Consider a phenylalanine at the end of a helix, offering a broad, nonpolar ring to any partner. It belonged to our target, a DUF433 domain-containing protein from the Bacteroidota/Chlorobiota group.

Here was the target's sequence: MINDYIEVNPRKLGGTPVFRETRIPVYVLFDYLEEGYTVEAFLDQYDIDPDLVYGFMRALRGTFVTEEEIQA

And here was the starting minibinder, 81 residues long: SLRKEMKDLFDAFLDLYEKNPEDRKIIQKYLTRFLRAAFGVAIIFMFSGGKNKEEYARIVLEAMKEDYKELKKEIKEEEKQ

Co-folded model of the target and the binder:
């Protein structure tokens, strides 16, 4: 579940989704990737647990992948 | 199903990425647009009581199919001209 990796808190950045225990908005990752950078480059620039970012990406992909695909 | 259609489309973008190394920057841009849209759908499903969640996701899927067609056109034009 993506909720395990991100939080939406009205008292933090007006409810902007951020990576848990950070103030780093999820959209910053997307901006980074859209410009052609890697996830690794994003992780080098921001002090954030890599497991949060990779877990988020897996959970997001899992929204559209069957359990058969995940287990393979 | 809608999940399968979204997965198949995502895999199609990834296939283009793997097979067209000279175009990876533009392909990554489109893939990122797909991921943003998927995130929006996931947020609606998780934090909204929206009554038309499936219809909303279908609208997003159709928009991403159009993005796929546009990406294919851009790759083709670059190769030819």
């Amino acid at each position: 579940m993506i909720n395990d990796y991100i939080e939406v808190n009205p008292r933090k950045l007006g409810g902007t989704p951020v990576f848990r225990e950070t103030r780093i908005p999820v959209y910053v990752l997307f901006d980074y990737l859209e410009e052609g950078y890697t996830v690794e480059a994003f992780l080098d620039q921001y002090d954030i647990d890599p497991d949060l970012v990779y877990g988020f990406m897996r959970a997001l992909r899992g929204t559209f992948v069957t359990e058969e695909e995940i287990q393979a | 199903s809608l999940r399968k259609e979204m997965k198949d489309l995502f895999d199609a973008f990834l296939d283009l990425y793997e097979k067209n190394p000279e175009d990876r920057k533009i392909i990554q841009k489109y893939l990122t647009r797909f991921l943003r849209a998927a995130f929006g759908v996931a947020i609606i499903f998780m934090f909204s009581g929206g009554k038309n969640k499936e219809e909303y996701a279908r609208i997003v899927l159709e928009a991403m199919k159009e993005d796929y067609k546009e990406l294919k056109k851009e790759i083709k034009e670059e190769e030819k001209q």

Every structure and every effect on binding came from computation, and none was measured.

That phenylalanine, the target's Phe64, lay against both helix 1 and helix 2 of the binder. Helix 2 also covered the target's hydrophobic surface around Phe30 and Leu60, and reached its acidic Asp31 and Glu34. Each round made one or more swaps in the incumbent, the best binder so far.

Round one tried F10M + Q28M + L35I. Phe10, on helix 1, had rested on the target's Arg61. On helix 2, Gln28 had hydrogen-bonded to the target backbone at Leu33 and Tyr37, and Leu35 had touched the target's Phe30 and Leu60. The design scored far below the start. No reliable pose emerged, so lost hydrogen bonds and altered packing were only possible explanations.

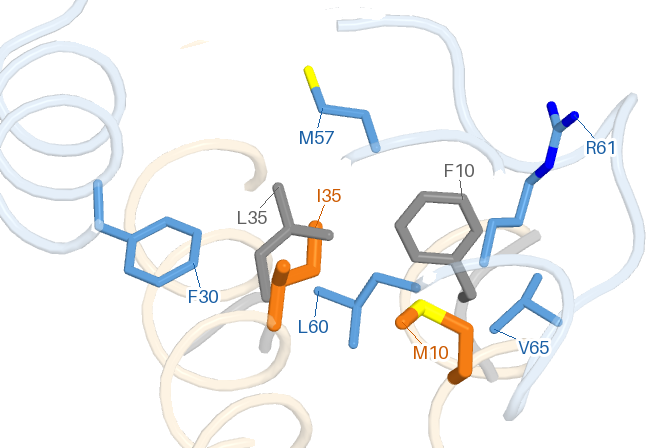
L35I and F10M near the target's Phe30, Leu60 and Arg61, with old side chains gray, new ones orange and target residues blue. In every panel, a dashed line is a polar contact in that particular model; a bond that most other predictions lack is treated as absent in the text.

Next came K29L + A38Y + F47W, all on helix 2. Lys29 had touched the target's Glu34, Ala38 its Leu60 and Phe64, and Phe47 its Val8. The result was a predicted loss. Each replacement kept those partners, and Trp47 added the target's Ile6, but the binder's Arg36 lost its hydrogen bond to the target backbone. Perhaps the larger rings had nudged the helix out of place.

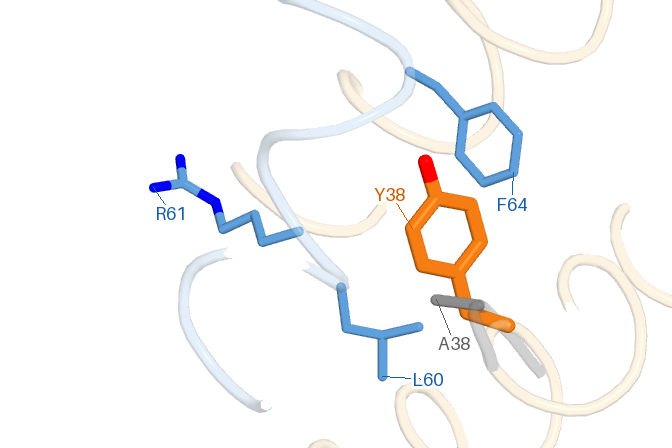
A38Y beside the target's Leu60, Arg61 and Phe64.

Round three made F47H alone, changing the ring that lay on the target's Val8. It scored about level with the start, which stayed the incumbent. Histidine still reached Val8, suggesting that this contact tolerated a smaller, more polar ring.

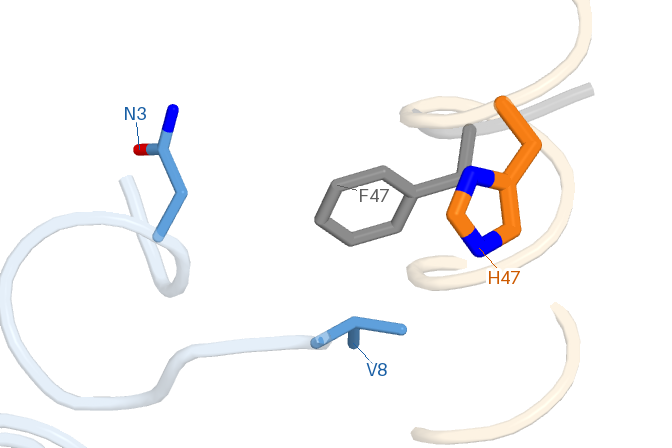
F47H with the target's Asn3 and Val8.

Round four was K29Q + R36I. Lys29 had leaned on the target's Glu34. Arg36 had lain against the target's Phe30, hydrogen-bonded to its backbone and formed salt bridges with Asp31 and Glu34. A large predicted loss followed, with no dependable pose. Isoleucine had no way to supply those polar interactions, making it the likelier culprit, though the swaps were not separated.

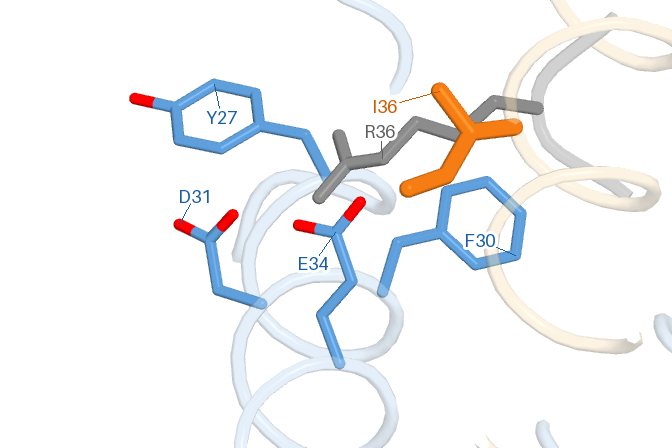
R36I among the target's Tyr27, Phe30, Asp31 and Glu34.

In round five, the swaps were F10Y + K29M + A42V. Phe10 had touched the target's Arg61 and Lys29 its Glu34, while Ala42, on helix 2, had only grazed its Ile2, Leu60 and Thr63. This design scored above the start and became the incumbent. Tyr10 touched both Arg61 and Phe64 on the target, Met29 kept Glu34, and Val42 settled against Ile2 and Thr63. The binder's Lys7 also reached Phe64, although some helix 2 contacts with the target's Ile2 and Phe30 disappeared. Slightly larger side chains at 10 and 42 may have filled spare room, but the credit belonged to the trio.

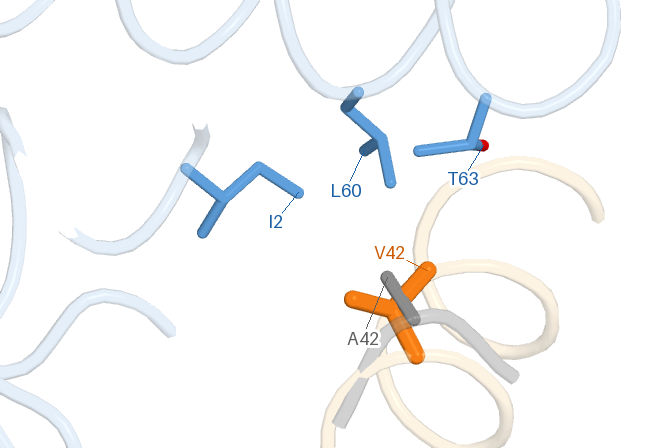
A42V facing the target's Ile2, Leu60 and Thr63.

Round six applied L35F to a leucine that now rested on the target's Leu60. It scored below the incumbent. Phe35 kept Leu60 and added the target's Arg61, but the binder's Tyr10 and Met29 came off the target's Phe64 and Glu34, respectively. Making room for the ring probably disturbed the fit elsewhere.

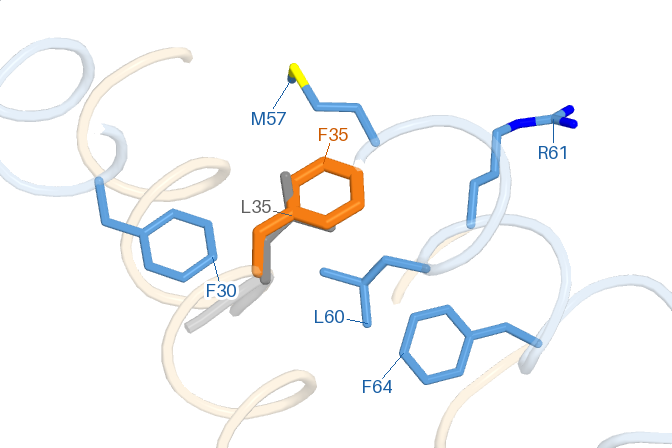
L35F amid the target's Phe30, Leu60, Arg61 and Phe64.

Round seven moved to helix 1 with D11H, where Asp11 had no lasting contact with the target. That brought a predicted loss. His11 gained a hydrogen bond to the target's Glu69, so the contacts did not explain the result.

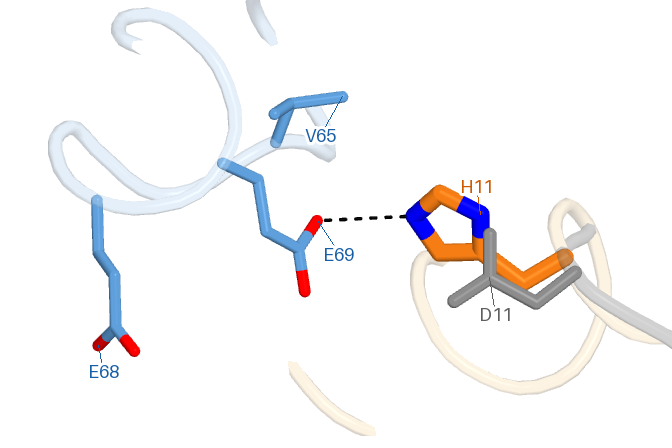
D11H near the target's Val65, Glu68 and Glu69.

Then D11E replaced the same unengaged aspartate. The prediction hardly moved, and the incumbent stayed. Glutamate also found no steady partner, so a longer acid apparently offered nothing new.

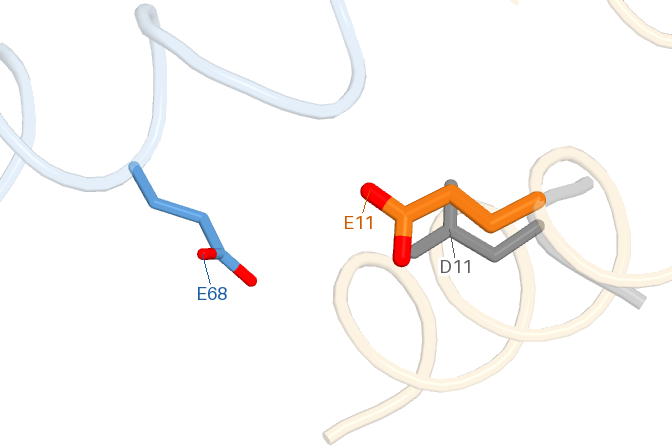
D11E with the target's Glu68.

Round nine tried D11F, again starting from an aspartate without a target partner. It gave a predicted gain and was carried forward. Phe11 lay against the target's Val65, while the binder's Ala38 eased away from the target's Phe64. A nonpolar ring plausibly covered that valine in a way that histidine and the acids had not.

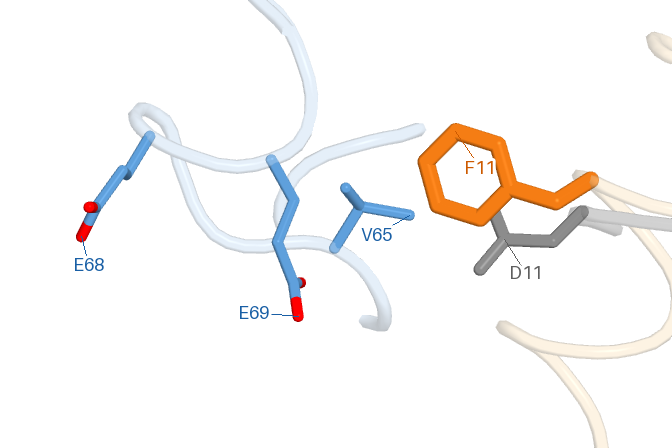
D11F near the target's Val65, Glu68 and Glu69.

Round ten combined R36N + F47Y. Arg36 had engaged the target's Phe30, Asp31 and Glu34, and Phe47 its Val8. The pair scored below the incumbent. Asn36 still touched Phe30 but made neither the salt bridges nor the backbone hydrogen bond. Tyr47 kept Val8 and hydrogen-bonded to the target's Asn3, which seemingly could not make up for removing a long, positive side chain from an acidic patch.

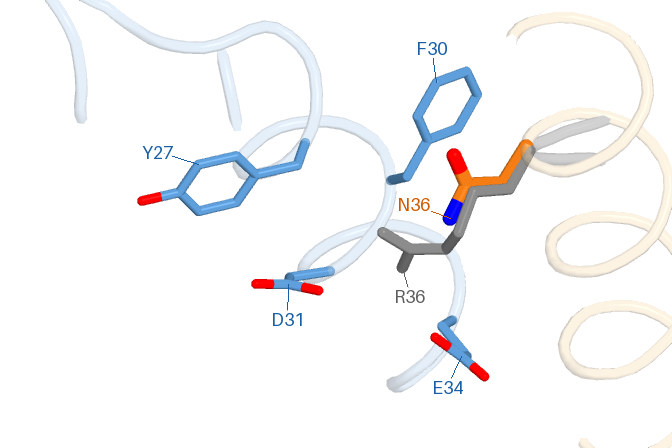
R36N among the target's Tyr27, Phe30, Asp31 and Glu34.

With F11M + I44V, round eleven changed the ring on the target's Val65 and a helix 2 isoleucine with no regular target partner. The outcome was a predicted loss. Neither new residue held a target contact. Uncovering Val65 was a likely cause, though Val44 might also have affected the binder's own fold.

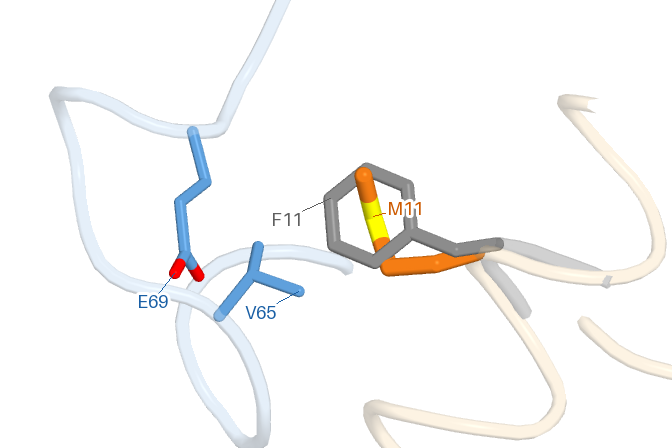
F11M with the target's Val65 and Glu69.

Round twelve was Y10F + F11L. Tyr10 had by then touched the target's Arg61, Phe64 and Val65, and Phe11 had shared Val65. The design scored far below the incumbent. Phe10 retained the tyrosine's partners, but Leu11 lost Val65, and the binder's Lys7 lost its salt bridge to the target's Glu69. This again pointed toward a need for the ring at 11, without excluding a role for the tyrosine hydroxyl.

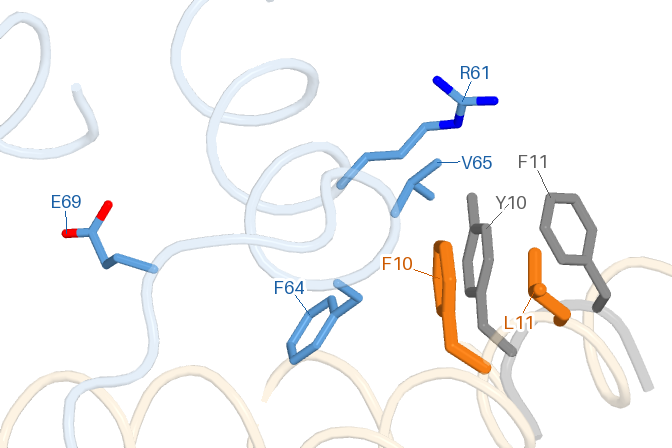
Y10F and F11L beside the target's Arg61, Phe64, Val65 and Glu69.

Round thirteen brought R3Y + K7R + L35V. On helix 1, Arg3 had lain on the target's Phe64, and Lys7 had touched its Val65 and paired with Glu69; Leu35 had met its Leu60. The predicted loss was large. Tyr3 moved to the target's Glu67 and Ile70, Arg7 kept only Val65, and Val35 traded Leu60 for Phe30. The binder's Met6 also left Phe64, so the swaps together may have unseated helix 1.

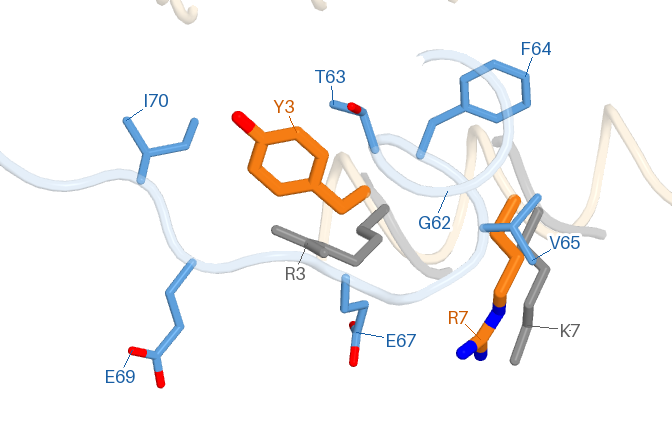
R3Y and K7R near the target's Phe64, Val65, Glu67, Glu69 and Ile70.

In round fourteen, R33S replaced a helix 2 arginine that formed a salt bridge with the target's Glu34 in the incumbent. This single swap produced a large predicted loss. Serine, short and neutral, made no stable target contact, which suggested that reaching this acid with a positive charge mattered.

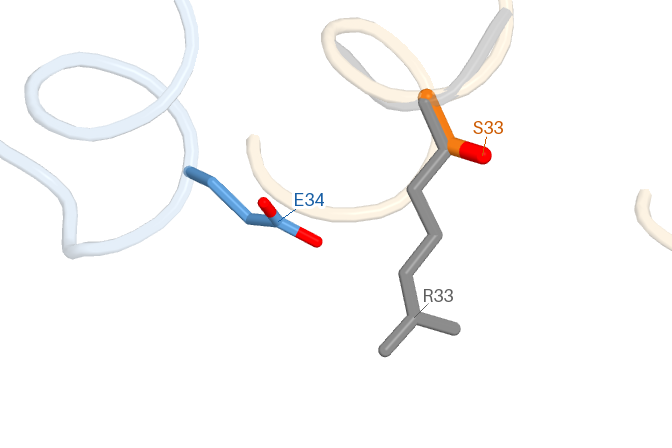
R33S opposite the target's Glu34.

Round fifteen paired R3K + A38V. Arg3 had rested on the target's Phe64, and Ala38 had merely brushed its Leu60 and Phe64. The design scored about even with the incumbent and was not kept. Lys3 held Phe64, and Val38 made fuller contact with both of alanine's neighbors. Either both swaps mattered little, or their effects cancelled.

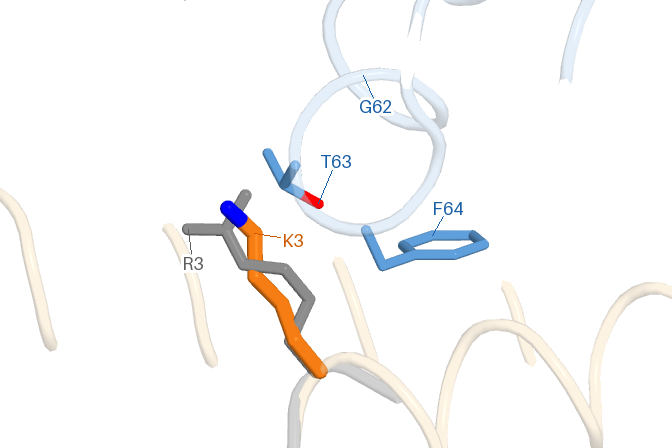
R3K beside the target's Gly62, Thr63 and Phe64.

Round sixteen tried M6L + A38V. Met6, on helix 1, had touched the target's Phe64, while Ala38 still only skimmed that ring and Leu60. A predicted gain made this the incumbent. Leu6 and Val38 both met Phe64, and the binder's Arg3 gained a hydrogen bond to its backbone, although Leu35 left the target's Leu60. Two branched side chains may have fitted more snugly around the ring. Since A38V had brought no gain alongside R3K, neither swap could claim this result alone.

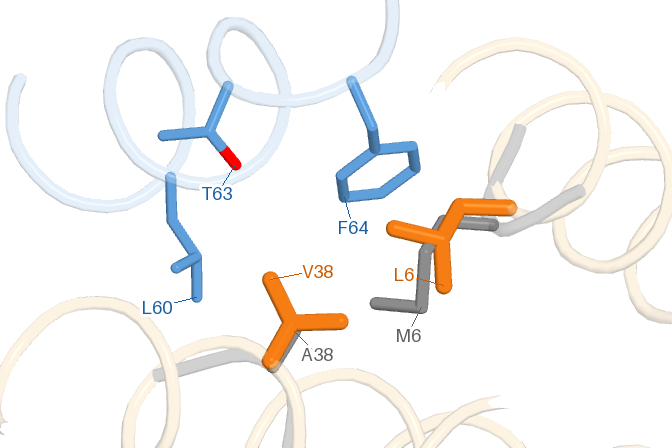
A38V and M6L with the target's Leu60, Thr63 and Phe64.

Round seventeen made R33K + I43L on helix 2, where Arg33 had paired with the target's Glu34 and Ile43 had touched its Pro17. It scored below the incumbent. Both contacts survived, but the binder's Met29 left Glu34, and its Arg36 lost the hydrogen bond to the target's Phe30. Shape, as well as charge and hydrophobicity, seemed to matter here.

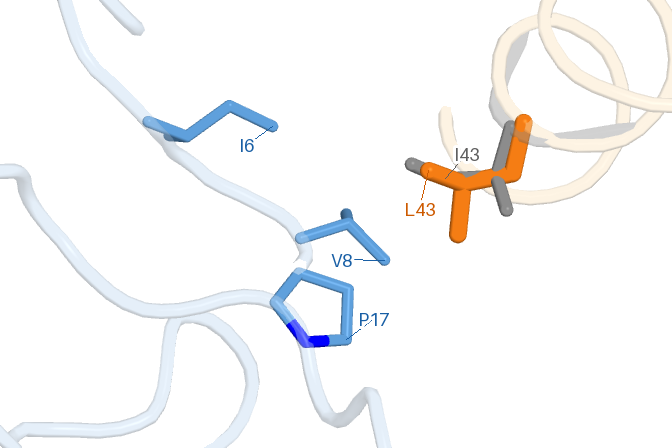
I43L near the target's Ile6, Val8 and Pro17.

Round eighteen was L6K + F47L. Leu6 had lain against the target's Phe64, and Phe47 against its Val8. The prediction was essentially unchanged, and the incumbent stood. Lys6 still touched Phe64, presumably through its hydrocarbon stem. Leu47 only grazed Val8, and the binder's Val42 lost the target's Ile2, suggesting some tolerance at that end of the interface.

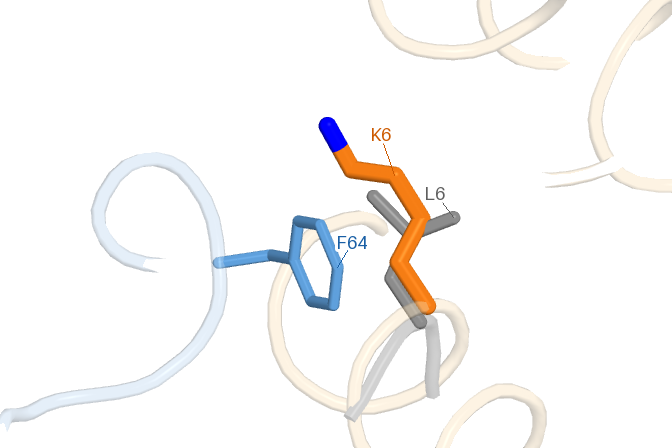
L6K beside the target's Phe64.

The best design overall was therefore the one from round sixteen, carrying M6L + F10Y + D11F + K29M + A38V + A42V. It scored far above the start, with a confidently predicted interface.

Its sequence was: SLRKELKDLYFAFLDLYEKNPEDRKIIQMYLTRFLRAVFGVVIIFMFSGGKNKEEYARIVLEAMKEDYKELKKEIKEEEKQ

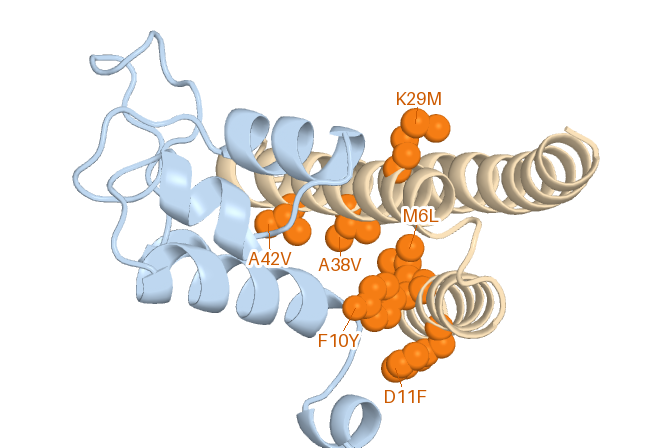
The final complex, with the target pale blue, the binder pale orange and side chains that differed from the start as orange spheres.

So what did this target want? Around its Phe64 and Val65, the predictions favored close, largely nonpolar cover from the binder's Leu6, Tyr10, Phe11, Phe34 and Val38, with Phe11 the one gain shown by a single swap. Along helix 2, the favored design placed Phe39, never varied, among the target's Ile6, Pro17, Val26, Phe30, Phe56 and Leu60, with the binder's Val42, Ile43 and Met46 extending the hydrophobic surface.

The predictions also favored long, positive side chains opposite the target's acids: the binder's Arg33 and Arg36 at the patch formed by Asp31 and Glu34, and its Arg3 and Lys7 at Glu69. The binder's Gln28 supplied hydrogen bonds to the target backbone, while its position 47 tolerated smaller residues. What the predictions argued against, often from combined swaps, was shortening and neutralizing the arginines at 33 and 36, putting bulky rings at 35 or 38, and giving up the phenyl ring at 11.